User: How can a binder grip a helical surface where small and hydrophobic side chains lie among charged ones? It has to cover the greasy parts without stranding a charge away from water. My target is an antitoxin Xre/MbcA/ParS-like toxin-binding domain-containing protein from the Parcubacteria group, and the binder is a nanobody.

Target: MALYLSVRTIMQKNRELLDLLDPLEDVLSFDLTAHLLGVSREQLFKYDALSEDIPSHVEARVRFLNAVCGYLLGAYNDDGIRAWFLRKRVQLDNKSPAGVLSGEWNPDDAKPRAVLKLARQLIS

Starting nanobody: QVQLVESGGGLVQPGGRLRLSCAASGFPSKIYFVQWYRQSPGTERELVAAIFLKSGFIDYGDSVKGRFTISRDNAKTTVYLEMNSLKPEDTATYYCSAFAGGRTYWGRGTQVTVSS

Computed backbone of the complex, before any changes:
Amino acid sequence: MALYLSVRTIMQKNRELLDLLDPLEDVLSFDLTAHLLGVSREQLFKYDALSEDIPSHVEARVRFLNAVCGYLLGAYNDDGIRAWFLRKRVQLDNKSPAGVLSGEWNPDDAKPRAVLKLARQLIS
Amino acid sequence: QVQLVESGGGLVQPGGRLRLSCAASGFPSKIYFVQWYRQSPGTERELVAAIFLKSGFIDYGDSVKGRFTISRDNAKTTVYLEMNSLKPEDTATYYCSAFAGGRTYWGRGTQVTVSS
Repeated sequence: MALYLSVRTIMQKNRELLDLLDPLEDVLSFDLTAHLLGVSREQLFKYDALSEDIPSHVEARVRFLNAVCGYLLGAYNDDGIRAWFLRKRVQLDNKSPAGVLSGEWNPDDAKPRAVLKLARQLIS
Repeated sequence: QVQLVESGGGLVQPGGRLRLSCAASGFPSKIYFVQWYRQSPGTERELVAAIFLKSGFIDYGDSVKGRFTISRDNAKTTVYLEMNSLKPEDTATYYCSAFAGGRTYWGRGTQVTVSS
């Protein structure tokens, strides 16, 4: 009983996360999405196929990126959003948002927070 | 017709609590996120909190983090702001806004006054 409920809950969570992940891949491309999430192409394929669970730190990054992209939708189309992630910014010590959001990062870190604030400023 | 209706404002003593509501209706497209802003006379509008309705991601202004909580109902038609440990500097008109279909919509605001 408890095992069956746990499996059902995990599958529902993974499907909810795919509903967030798929639009990111459509807007940002597969390769930029993998970079921002800090995962390999092979790992991202496994998440898309539901063949592996999405770890909690990757889930947090998916939710964060959805928020950043959500802010950007007020000002940019898909091409503009991708360019926005690649453009270097004085506010980010001359790094791009994609450069800040590389390797090991958490949504609550100072530099990722600065990326979110830059995107938010476009709608306020 | 699109409506955002704030409620729950009022007069409260320092250290008190209030719960604001923002009820959304008549939107022709899905609401992506809802924000609470506040403004006092003679100041610039300040972000209080935002919630992204699909992902559940929450974004707080620095001045309220840890004291205020934004949330939503299961139907995602009402967004709440729980305000705890209220201070006189929280006195302001509180506005909700919603981003939908590439546009930002604003409510009329609700007054919160924190005074002894």

Advisor: Shape and charge have to be matched together. All structures and binding outcomes here come from a prediction model, and none from an experiment. Each variant is compared with the incumbent, the best design so far. Numbering runs sequentially along each chain, without any antibody scheme.

User: Binder S55 in CDR2 rests against target L20, and its backbone hydrogen-bonds to target R63. What does S55T do?

Advisor: The variant is inferior by the score and has no reliable predicted placement. Threonine's extra methyl may be hard to accommodate here.

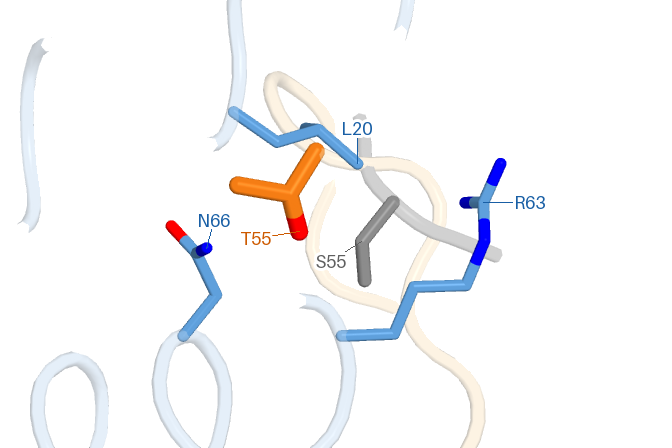
S55T beside target L20, R63 and N66, with the old side chain gray, the new one orange and target residues blue. Only one of the repeated predictions is pictured each time, with dashes for its possible hydrogen bonds; the text goes by what most predictions agree on, which may be fewer bonds.

User: Binder K54 lies against target D19 and L20, hydrogen-bonding to the D19 backbone. What about K54A?

Advisor: This one is superior by the score and becomes the incumbent. Alanine only grazes L20. Perhaps lysine's contacts do not repay the cost of restraining a long, charged side chain.

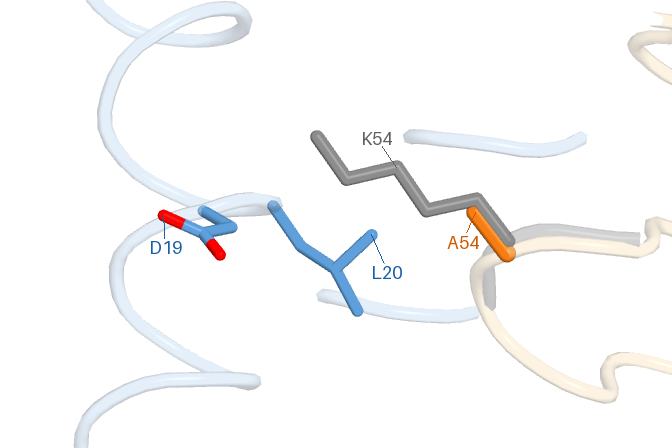
K54A with target D19 and L20.

User: Binder T104 in CDR3 has no consistent partner on the target. How does T104R fare?

Advisor: By the score it is inferior. Arginine gains a hydrogen bond to the backbone of target I123, so the contacts alone do not explain the decline.

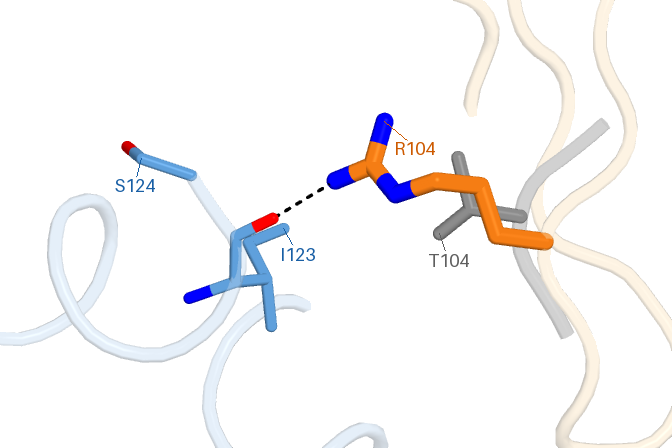
T104R near target I123 and S124.

User: K30P/V34T changes two binder CDR1 residues, neither in lasting contact with the target. What happens?

Advisor: The pair is superior by the score and is carried forward with K54A. Neither new residue engages the target. An effect on loop shape is possible, but neither swap can be credited separately.

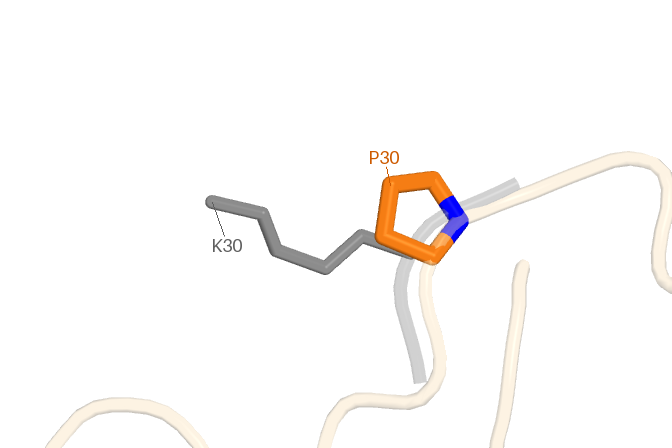
K30P, with no target residue close enough to draw.

User: Binder F33 in CDR1 sits against target Y71 and I123. And F33L?

Advisor: It is far inferior by the score. Leucine keeps Y71 but loses I123, while binder Y32 and F99 both let go of target L73. Binder D62 switches its salt bridge from target K117 to R113. The larger ring probably supports the surrounding packing too.

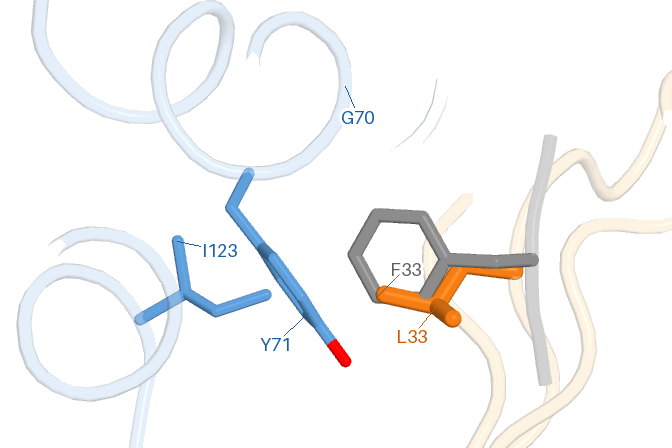
F33L with target G70, Y71 and I123.

User: Binder F57 in CDR2 nestles among target R63, F64, A67 and L116. What follows from F57Q?

Advisor: The result is greatly inferior by the score. The nanobody shifts, and glutamine meets target L20 and N66 instead. Binder S55 loses both its contacts, and binder Y32 leaves target L73. Gains elsewhere, including a hydrogen bond from the binder Y60 backbone to target R120, apparently cannot replace a ring in that largely hydrophobic patch.

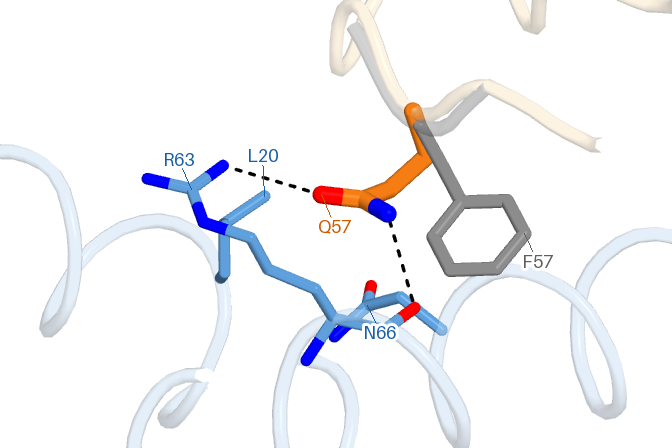
F57Q with target L20, R63 and N66, the old binder laid onto the new pose.

User: Back at binder T104, which lacks a regular contact, what does T104Q give?

Advisor: The score is essentially level, so threonine stays. Glutamine brushes target I123 and S124, seemingly too lightly to matter.

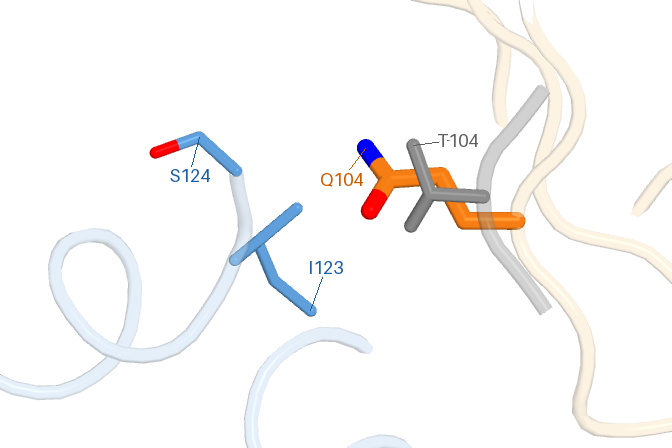
T104Q beside target I123 and S124.

User: In the incumbent, binder Y32 in CDR1 leans on target G70 and L73. How about Y32V?

Advisor: Superior by the score, it joins the retained swaps. Valine just skims G70, so added contact is not the explanation. A smaller residue might let neighboring side chains settle better.

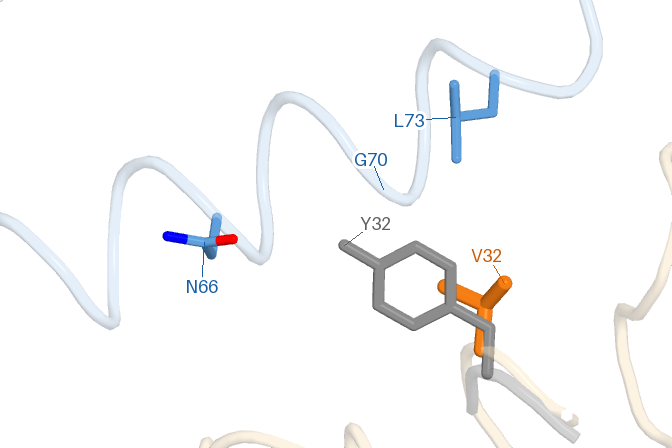
Y32V with target N66, G70 and L73.

User: Binder D59 in CDR2 hydrogen-bonds to target Y71, touches target L116 and R120, and forms a salt bridge with that arginine. What does D59I do?

Advisor: It leaves the design far inferior by the score, without a dependable pose. Isoleucine can neither accept the hydrogen bond nor pair with the charge, which likely accounts for the loss.

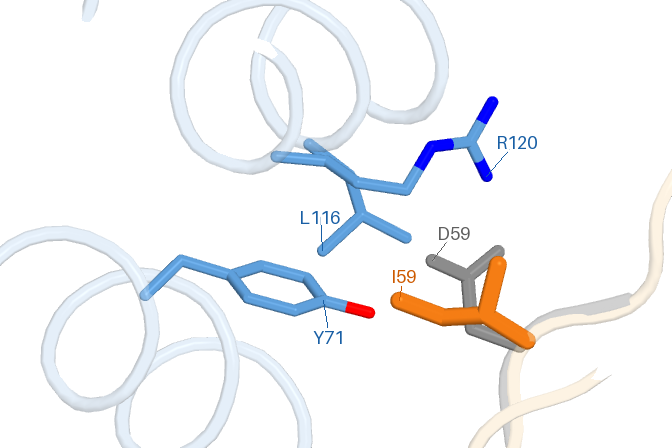
D59I laid onto the earlier design's pose, with target Y71, L116 and R120.

User: Binder F52 in CDR2 covers target A67, G70 and Y71. What about F52Y?

Advisor: Tyrosine is much inferior by the score, and the model cannot place the nanobody with confidence. Small alanine and glycine let a ring approach a helix closely, possibly leaving no room or partner for an added hydroxyl.

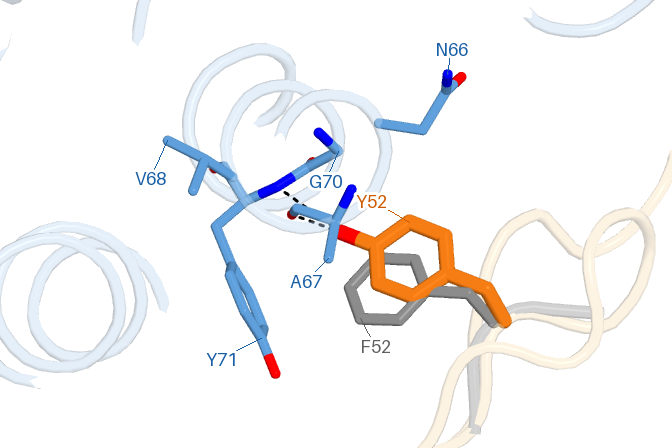
F52Y among target N66, A67, V68, G70 and Y71.

User: Binder P28 in CDR1 makes no persistent target contact. Does P28T matter?

Advisor: The two are about even by the score, and the incumbent stands. Threonine also finds no partner, suggesting a tolerant position.

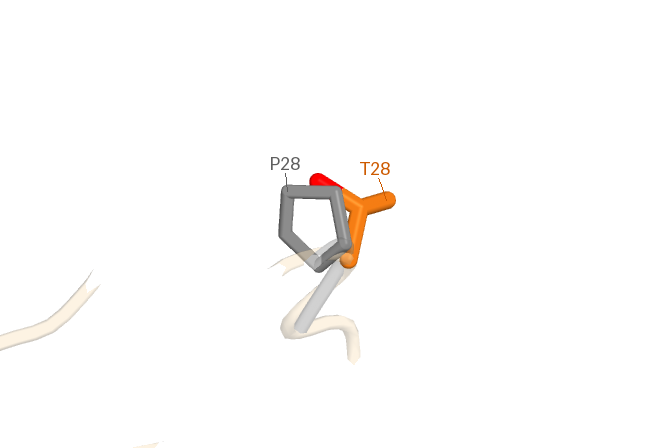
P28T, with no target residue within drawing range.

User: F57H/D59S changes the binder ring that meets target R63, F64, A67 and L116, and the acid that meets target Y71, L116 and R120. How does it compare?

Advisor: By the score it is far inferior, and no trustworthy pose emerges. A more polar ring and a missing charge could both contribute, though their shares cannot be separated.

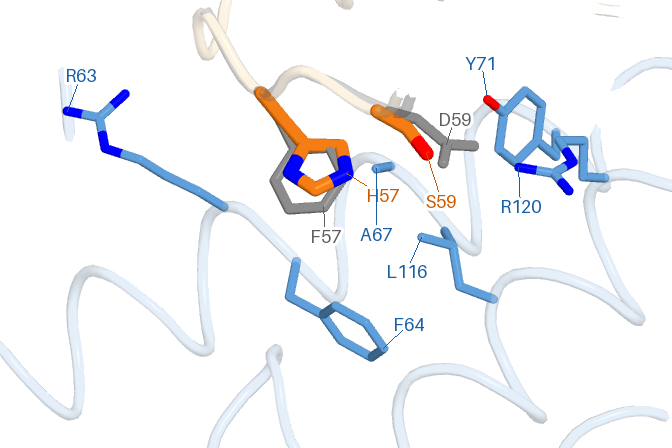
F57H/D59S laid onto the earlier design's pose, with target R63, F64, A67, Y71, L116 and R120.

User: And S55T/F57M, replacing the binder serine by target L20 and R63 along with that same ring?

Advisor: This variant is inferior by a wide margin on the score, with its placement uncertain. Methionine is hydrophobic but lacks a flat face. S55T is unfavorable alone in the starting design, however, so methionine cannot take all the blame.

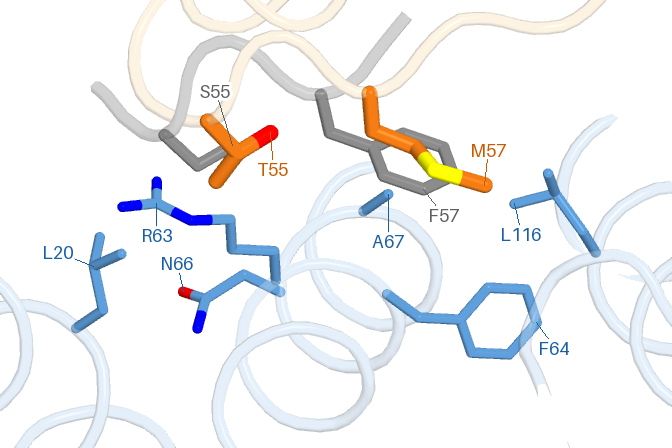
S55T/F57M with target L20, R63, F64, N66, A67 and L116.

User: What if binder S55, touching target L20 and bonded through its backbone to target R63, takes the swap S55D?

Advisor: Aspartate proves inferior by the score. It keeps both contacts and adds a salt bridge with R63, so the contacts give no clear reason. Its bulk, or the cost of stripping water from it, may outweigh the pairing.

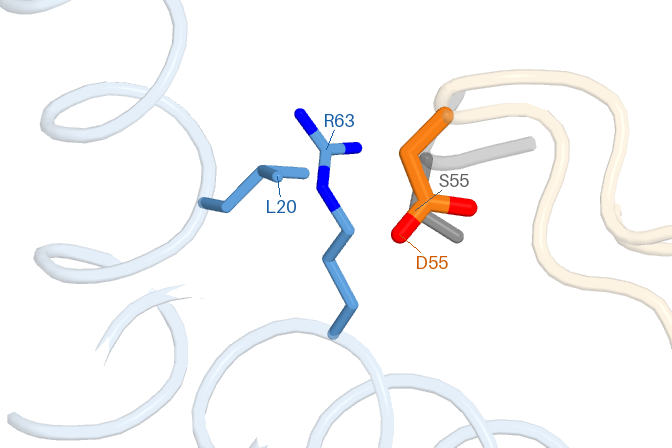
S55D beside target L20 and R63.

User: Binder Q35 in CDR1 lightly brushes target Y71 and I123. What comes of Q35R?

Advisor: The score marks it as far inferior. Arginine presses against I123, while binder F57 loses contact with target R63. A long cation near target R120 may disturb the fit.

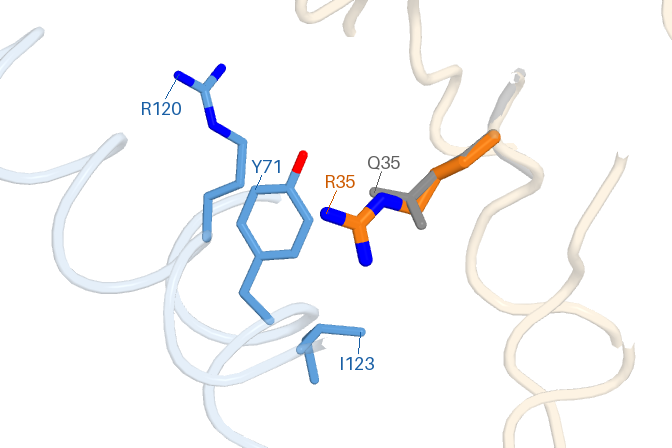
Q35R with target Y71, R120 and I123.

User: Binder A50 in CDR2 just reaches target Y71. How does A50F do?

Advisor: It is greatly inferior by the score and yields no convincing pose. There is probably too little space beside Y71 for another ring.

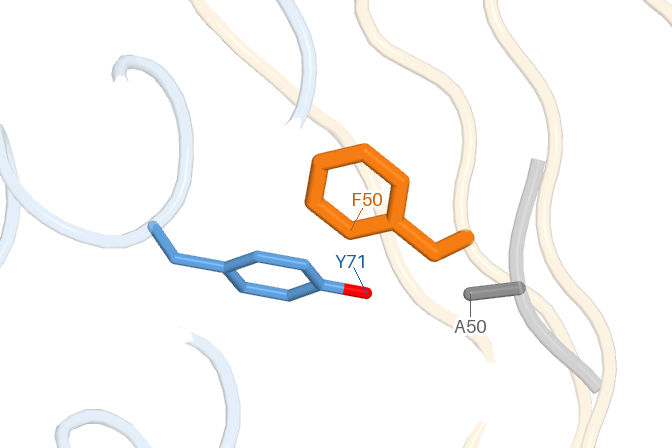
A50F next to target Y71.

User: S55G removes the binder side chain beside target L20, at the position whose backbone bonds to target R63. What results?

Advisor: Glycine comes out inferior by the score. The backbone bond survives, but the L20 contact goes. Taken with threonine and aspartate, this suggests serine offers some packing without excess bulk or charge.

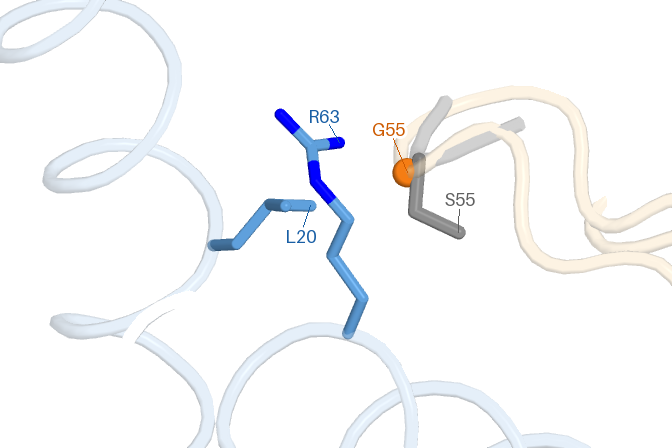
S55G with target L20 and R63.

User: What about F52I, at the binder ring over target A67, G70 and Y71?

Advisor: It is far inferior by the score, with no assured placement. Hydrophobicity alone seems insufficient, as branched isoleucine cannot lie against the helix the way a ring does.

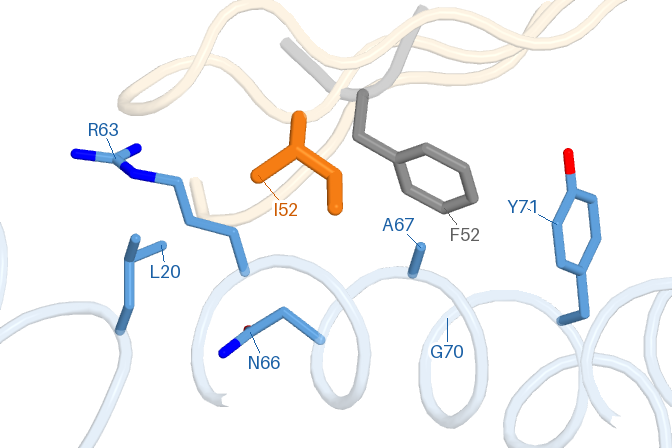
F52I among target L20, R63, N66, A67, G70 and Y71.

User: V32S/F52L changes that ring together with the binder valine skimming target G70. How does it fare?

Advisor: By the score the pair is much inferior, and its pose is unresolved. Losing F52 is a plausible cause given the other swaps there, but V32S is never tested alone.

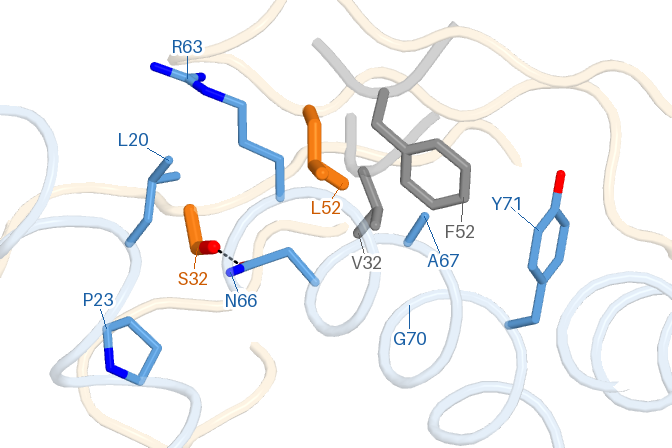
V32S/F52L with target L20, P23, R63, N66, A67, G70 and Y71.

User: Which design is best overall?

Advisor: The one carrying K30P/Y32V/V34T/K54A. It is far superior to the start by the score, and its predicted interface is moderately confident.

Final nanobody: QVQLVESGGGLVQPGGRLRLSCAASGFPSPIVFTQWYRQSPGTERELVAAIFLASGFIDYGDSVKGRFTISRDNAKTTVYLEMNSLKPEDTATYYCSAFAGGRTYWGRGTQVTVSS

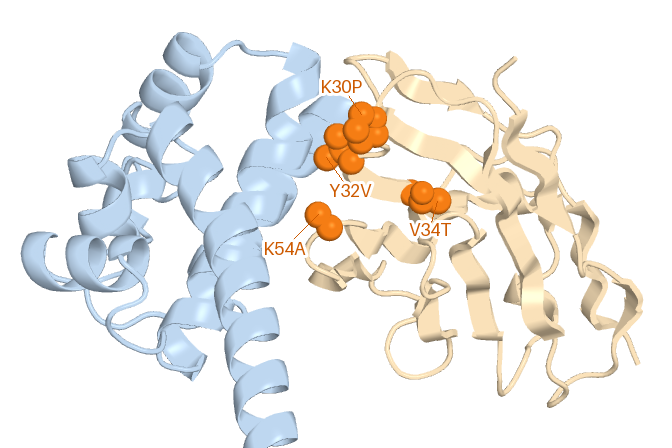
The whole final complex, with the target pale blue, the binder pale orange and side chains that differ from the start as orange spheres.

User: So what does this target want from a binder?

Advisor: The predictions favor three binder phenylalanines: F33 against target Y71 and I123, F52 over target A67, G70 and Y71, and F57 among target R63, F64, A67 and L116. They also favor an acid at binder position 59, pairing with target Y71 and R120, and serine at binder position 55. Around this core, binder L47 meets target R120, binder F99 covers target L73, G74 and I123, and binder D62 pairs with target R113 and K117, although no swap tests these three. Also untested is binder K65, whose positive charge sits close to target R113.

The modelled gains come at the edges, from smaller side chains at binder positions 32 and 54 and from the K30P/V34T pair. The predictions argue against replacing the core rings, removing the D59 charge, or introducing a ring at binder position 50 or arginine at 35 or 104. An extra hydrogen bond or salt bridge is not enough on its own to improve predicted binding.